Antibody Fv variants against an HNH domain-containing protein

The target was an HNH domain-containing protein from Eubacteriales: MTERLLNWLKSLIASGDVHPFYCSSQWVRLSHEVLDMDKHECQICKQRGRYRRADLVHHVNHVKDAPERALDIWYTDADGNRKRNLISVCKDCHETVCHPERMRKCSGGAPLTIERWD

The starting Fv, with its heavy and light chains each numbered sequentially: VH: EVQLLESGGGLVQPGGSLRLSCAASGFTEPISVDSWVRQAPGKGLEWVSSIISRAGATYYADSVKGRFTISRDNSKNTLYLQMNSLRAEDTAVYYCARNNFNFGVTSTLTIVWGQGTTVTVSS VL: QAVLTQPASLSASPGASASLTCTLRSGISVGEYGIYWYQQKPGSPPQYLLRYMSDSDKQQGSGVPSRFSGSKDASANAGILLISGLQSEDEADYYCMIFDGNILVFGGGTKLTVL

Modelled complex:
Amino acid sequence: MTERLLNWLKSLIASGDVHPFYCSSQWVRLSHEVLDMDKHECQICKQRGRYRRADLVHHVNHVKDAPERALDIWYTDADGNRKRNLISVCKDCHETVCHPERMRKCSGGAPLTIERWD
Amino acid sequence: EVQLLESGGGLVQPGGSLRLSCAASGFTEPISVDSWVRQAPGKGLEWVSSIISRAGATYYADSVKGRFTISRDNSKNTLYLQMNSLRAEDTAVYYCARNNFNFGVTSTLTIVWGQGTTVTVSS
Amino acid sequence: QAVLTQPASLSASPGASASLTCTLRSGISVGEYGIYWYQQKPGSPPQYLLRYMSDSDKQQGSGVPSRFSGSKDASANAGILLISGLQSEDEADYYCMIFDGNILVFGGGTKLTVL
């Protein structure tokens, strides 16, 4: 992530509206890459032994808390282990496990990942 | 490693109340689902209740709806089950269980069980 | 109608194999669920054995011998736990489980006797 993009994202967080980030070409391309990487399968359902179509990409480290990781698919945890920061999820898992959030459609028509601002 | 330890079981009369606790230790993934599962003497395993660690959404078996309340204290990493209006059929060993989703290099679901705490409902 | 049905008991000889079934009710396909298996000895909590979704999507529990394996019989709509080379310590109760979202669904359990 470039310093310019990071500063823009921090300004969005400070303003209380990160929706423009989720409409950005950087995010839309990355979210499609993550969906393709996960074969459009919900990663929460998969770990439970169920196949469900994923429609969204979830930030395991919330953008508000870790804006520098907003475009990182992977991160290193405190123990030095590589973990996914971006996972593909179905709508039900996003709403019931990750957090419910009102969706807002972006111009351009690409699928969007909606994150909760907490 | 997540470890779970239940407490709060005991002998209680019908209509009484107990609160079970499940203390968790060790690192956990940001996404987990905590459950209570019970086993009556000589019987099988029965799911009782679940709570989602982040959103706090709760789920209950029909047999306990309106009488039991699951909750968490995230600052203490502790799961609770408040049991009211207890009945003889609630007599069981109560286990807590945690579904730890792991999205590492090897993506796995880890289900961790406690040792159980015994609840006896008897006149 | 129970979601998961297991026979109440099964007996087998030491050194033989036991095939424990976990049948899903009609309207639910075994092909769409990961089947979890637990072993429980008297006075102890359930111990995770393995999960089976398919030959390419399965997990053995830590320290669980390879003589324990999972499979599915699609024509019977059942998950299967196979225990080969039976030993006396394999005498236990065995439970299958599936997830229904955030809900755990258990079978009634099978008591395995090793004679």

All structures and outcomes below came from computation, and none was measured at the bench.

1. The heavy R54E mutant, altered in CDR-H2, was predicted to bind about as well as the starting design. The arginine had hydrogen-bonded to target H62 and rested against it. Glutamate also hydrogen-bonded to H62, but leaned on target C98. Histidine can donate or accept a hydrogen bond, which may be why a charge reversal was tolerated. The starting design was retained.

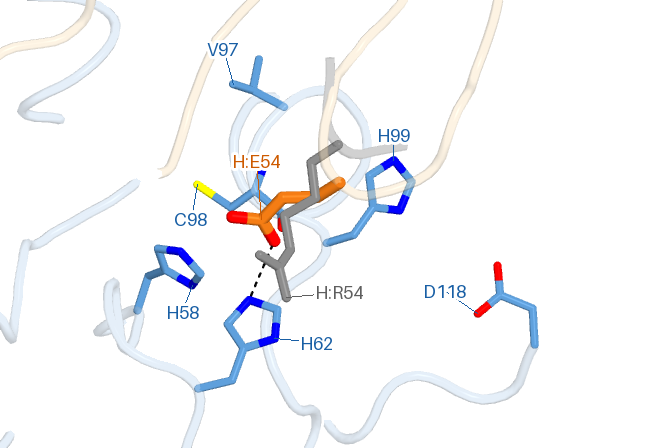
Heavy R54E is shown near target H62, V97 and C98, with the old side chain in gray, the new one in orange and target residues in blue. The close-ups each come from a single predicted structure, whose polar contacts are dashed; a bond that most other predictions lack is treated as absent in the text.

2. The heavy N99Q variant, in CDR-H3, showed improved predicted binding. Asparagine had made no lasting contact with the target, whereas glutamine hydrogen-bonded to R48 on a target helix. The extra methylene probably gave the same amide group the reach it needed. The gain came even though heavy E29 now lay near the like charge of target D77. This candidate became the best design so far.

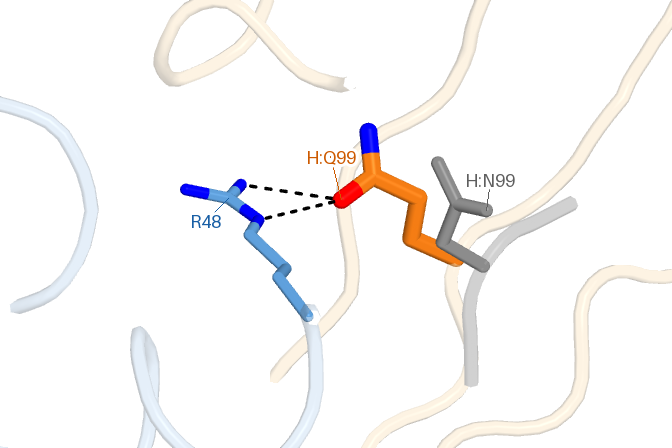
Heavy N99Q is shown with target R48.

3. For this binder, heavy G104E in CDR-H3 was predicted to hinder binding. Glycine had only grazed target W74, R82 and K83. Glutamate lay against K83 but formed no salt bridge with it. Heavy F103 gained contact with target I44, while hydrogen bonds were lost between heavy N102 and target K83 and between the heavy L109 backbone and target Q47. Adding a side chain seemed to disturb the surrounding loop, and the mutation was dropped.

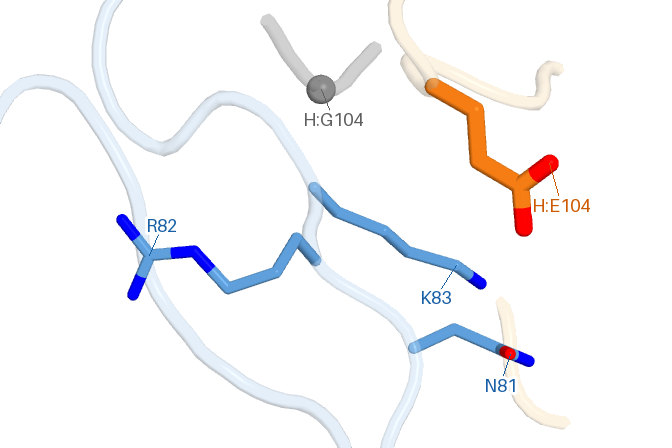
Heavy G104E is shown beside target N81, R82 and K83.

4. For heavy Q99N together with light N102D in CDR-L3, computation gave far weaker binding than for the best design so far. Heavy Q99 had hydrogen-bonded to target R48, and light N102 to target R48 and T96. The candidate could not be placed reliably on the target, so its new contacts were unknown. Changing two partners of R48 at once may have unsettled that site, but the loss could not be divided between the mutations. Neither was kept.

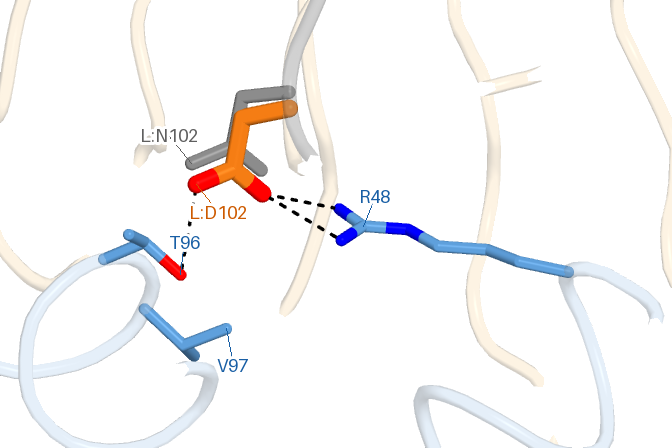
Light N102D is shown with target R48, T96 and V97.

5. Predicted affinity went sharply down for heavy N102V in CDR-H3 combined with light F99R in CDR-L3. Heavy N102 had hydrogen-bonded to target K83 and, through its backbone, to target Q47, while light F99 had lain against target R48. No trustworthy arrangement of the new complex emerged. Valine has no side-chain group for hydrogen bonding, and an arginine beside R48 could repel it, so either mutation might have contributed. Both were discarded.

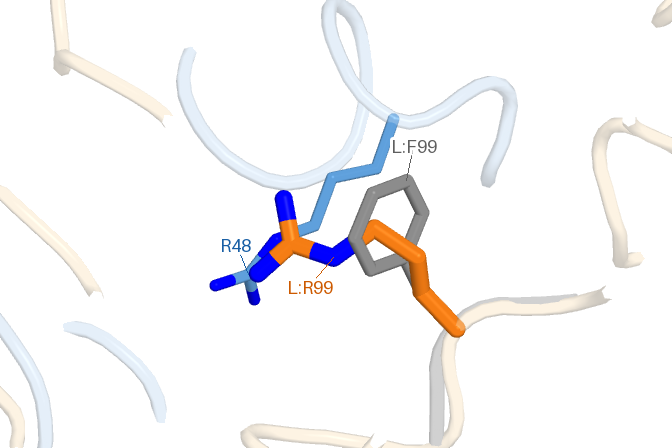
Light F99R, laid onto the earlier design's pose, is shown with target R48.

6. The heavy G104D mutant was expected to bind less tightly than the best design so far. Aspartate kept only the glycine's faint contacts with target R82 and K83, and formed no salt bridge. The binder shifted on the target, and relief of the like-charge pairing of heavy E29 with target D77 did not compensate. Both acidic residues had now fared poorly beside basic neighbours, suggesting that the small size or backbone freedom of glycine mattered more than charge. Glycine stayed.

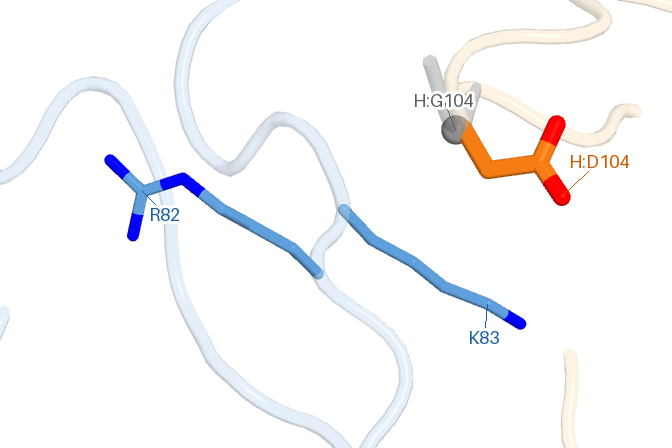
Heavy G104D is shown beside target R82 and K83.

7. The light F99Y variant showed reduced binding in the model. Tyrosine rested on target R48 as phenylalanine had, but the binder changed position. Heavy N102 lost its hydrogen bond to target K83, and heavy L109 lost both its backbone hydrogen bond to target Q47 and its packing against R48. The added hydroxyl may have been hard to accommodate where the two antibody chains met around R48. This candidate was set aside.

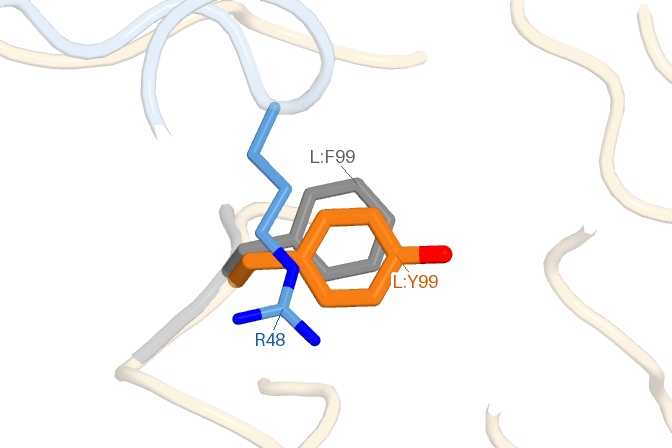
Light F99Y is shown with target R48.

8. Heavy R54E, now paired with heavy S107G in CDR-H3, was predicted to help binding. In the best design so far, heavy R54 had hydrogen-bonded to target H62 and the backbone of target V60, whereas glutamate only skimmed target H62 and V97. Heavy position 107 brushed target Q47 both before and after. Elsewhere, heavy V105 settled against target W74 and heavy E29 no longer lay close to target D77, although heavy N102 lost its bond to target K83. Glycine may have let the loop adjust, since R54E alone had changed little in candidate 1, but S107G was never tested separately. Both mutations were carried forward.

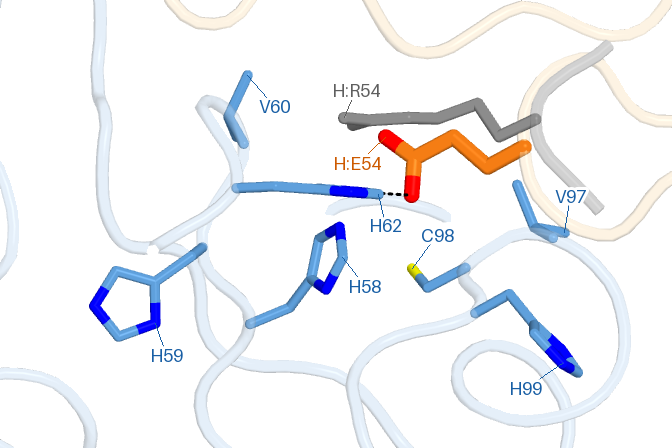
Heavy R54E is shown near target V60, H62 and V97.

9. Computed binding was much weaker for heavy I31D in CDR-H1. Isoleucine had made glancing contact with target H58, V60, I87, V97 and C98, a largely nonpolar patch. Aspartate formed a hydrogen bond to H58, but that probably could not repay the cost of stripping water from a charged group in such surroundings. Isoleucine was retained.

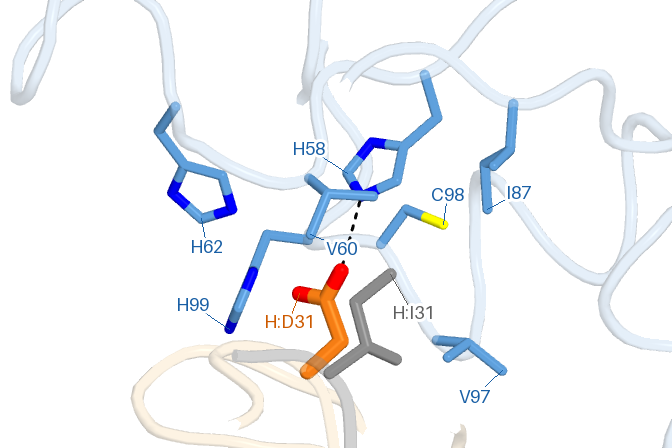
Heavy I31D is shown among target H58, V60, I87, V97 and C98.

10. With light F99L, predicted affinity went up. Leucine packed against target R48 just as phenylalanine had, and the backbone hydrogen bond between light G34 and target G49 disappeared, so the contacts did not explain the gain. A smaller nonpolar side chain may simply have fitted better, which would agree with the poorer result for tyrosine and for the pair containing arginine. This candidate became the best design so far.

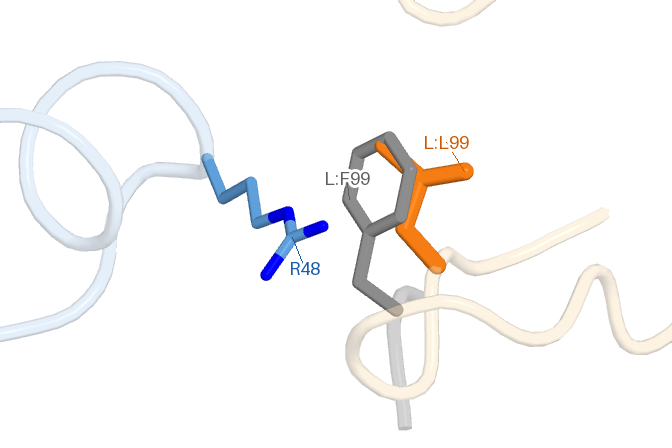
Light F99L is shown with target R48.

11. The heavy F101D mutant, in CDR-H3, was expected to bind far less tightly than the best design so far. The phenylalanine ring had covered I44, Q47 and R48 along the target helix. With aspartate, the model found no dependable binding position. A short, charged side chain presumably could not replace that broad packing surface, even with an arginine nearby. The mutation was rejected.

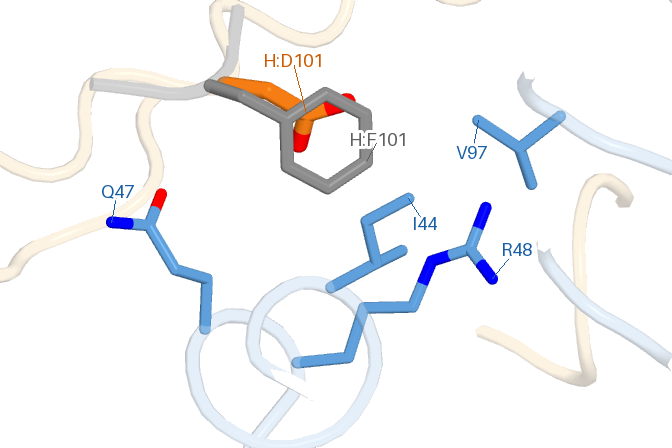
Heavy F101D, laid onto the earlier design's pose, is shown with target I44, Q47, R48 and V97.

12. The light E32S variant, in CDR-L1, showed essentially unchanged predicted binding. Glutamate had formed a salt bridge with R50 in a target loop, and serine held the same residue through a backbone hydrogen bond. The charge pair apparently added little, as often happens when water competes for both partners. The best design so far kept its glutamate.

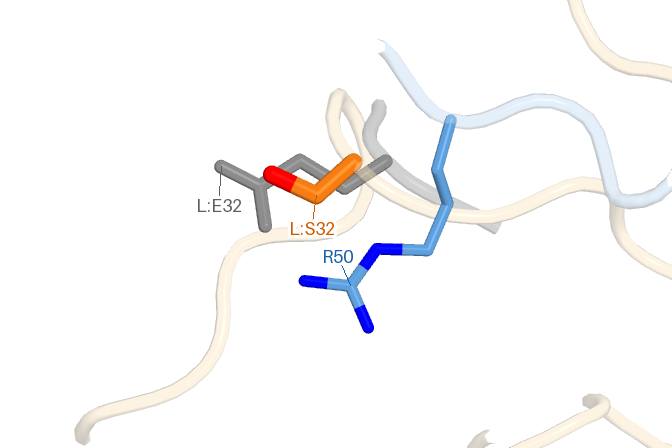
Light E32S is shown with target R50.

13. For this binder, light N102D on its own was predicted to be about neutral. Asparagine had hydrogen-bonded to target R48 and the backbone of target T96. Aspartate exchanged these for a salt bridge with R48, seemingly an even trade. The large loss in candidate 4 may therefore have depended on the absence of heavy Q99, although the two backgrounds also differed elsewhere. The mutation was not adopted.

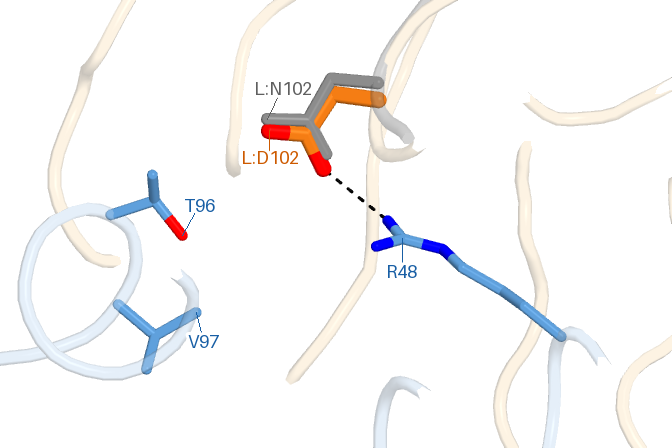
Light N102D is shown near target R48, T96 and V97.

14. Computation gave far weaker binding for heavy I31P together with heavy G104Y. The isoleucine had lightly touched target H58, V60, I87 and V97, and the glycine target R82 and K83. The new complex was too uncertain for its contacts to be read. Proline could have distorted CDR-H1 and tyrosine could have crowded CDR-H3, but neither effect was isolated. The pair was dropped.

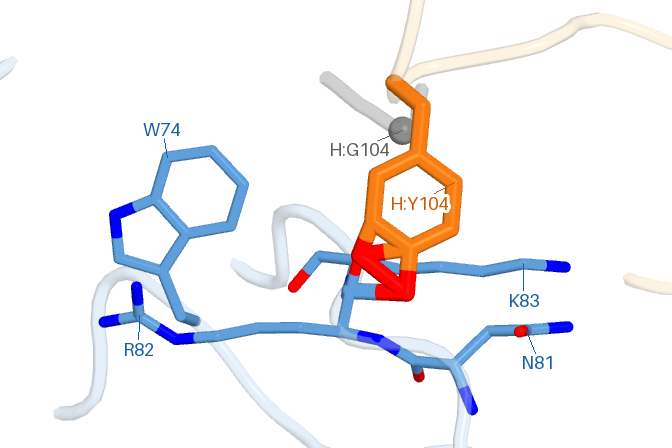
Heavy G104Y is shown beside target W74, N81, R82 and K83.

15. Predicted affinity went down with heavy T28N in CDR-H1. Threonine had hydrogen-bonded to target D77 and packed against both D77 and D79. Asparagine still lay against D77, but moved its hydrogen bond to D79 and no longer packed there. The compact, branched threonine and its hydroxyl probably suited this acidic pair better, and it was retained.

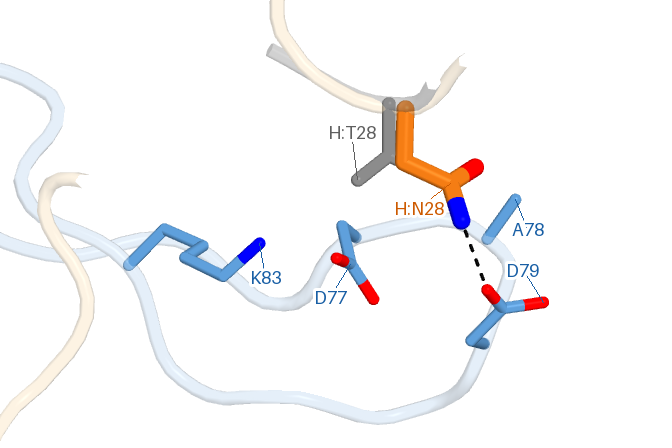
Heavy T28N is shown near target D77, A78, D79 and K83.

The best design overall was candidate 10, which carried heavy R54E, N99Q and S107G with light F99L. It was predicted to bind far better than the starting design, and its interface was modelled with confidence.

Its sequence: VH: EVQLLESGGGLVQPGGSLRLSCAASGFTEPISVDSWVRQAPGKGLEWVSSIISEAGATYYADSVKGRFTISRDNSKNTLYLQMNSLRAEDTAVYYCARQNFNFGVTGTLTIVWGQGTTVTVSS VL: QAVLTQPASLSASPGASASLTCTLRSGISVGEYGIYWYQQKPGSPPQYLLRYMSDSDKQQGSGVPSRFSGSKDASANAGILLISGLQSEDEADYYCMILDGNILVFGGGTKLTVL

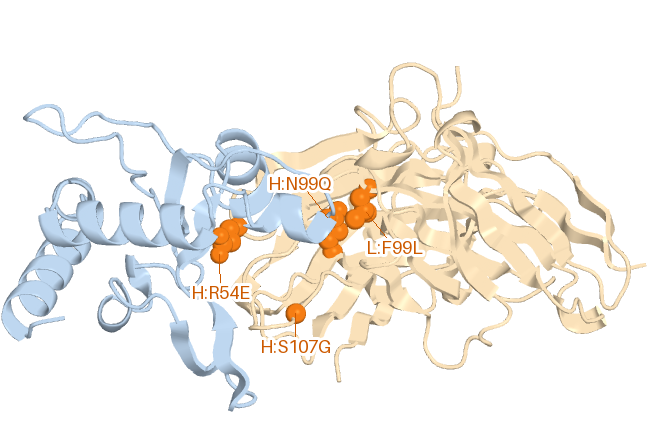
The whole final complex is shown with the target in pale blue, the binder in pale orange and the side chains that differ from the start as orange spheres.

The predictions favored a binder that gathered both chains around the target helix bearing Q47 and R48. Heavy F101, heavy L109 and light L99 supplied nonpolar packing, with leucine preferred over either aromatic residue tried at light 99. Heavy Q99, light N102 and the backbone of light G101 supplied hydrogen bonds to R48, and the longer amide was preferred at heavy 99. The aromatic heavy F103, never varied, lay across target Q43, Q47, R84 and I87.

Around that centre, the models favored threonine at heavy 28 beside target D77, a nonpolar residue at heavy 31 and glycine at heavy 104. Glycine at heavy 107 was favored together with heavy E54, which hydrogen-bonded to target H62 in the final model. Heavy 54, light 32 and, in the final background, light 102 each tolerated another polar residue. The predictions argued against acidic side chains at heavy 31, 101 and 104 and against extra bulk or polarity at light 99. A basic target residue nearby was not reason enough to add a negative charge.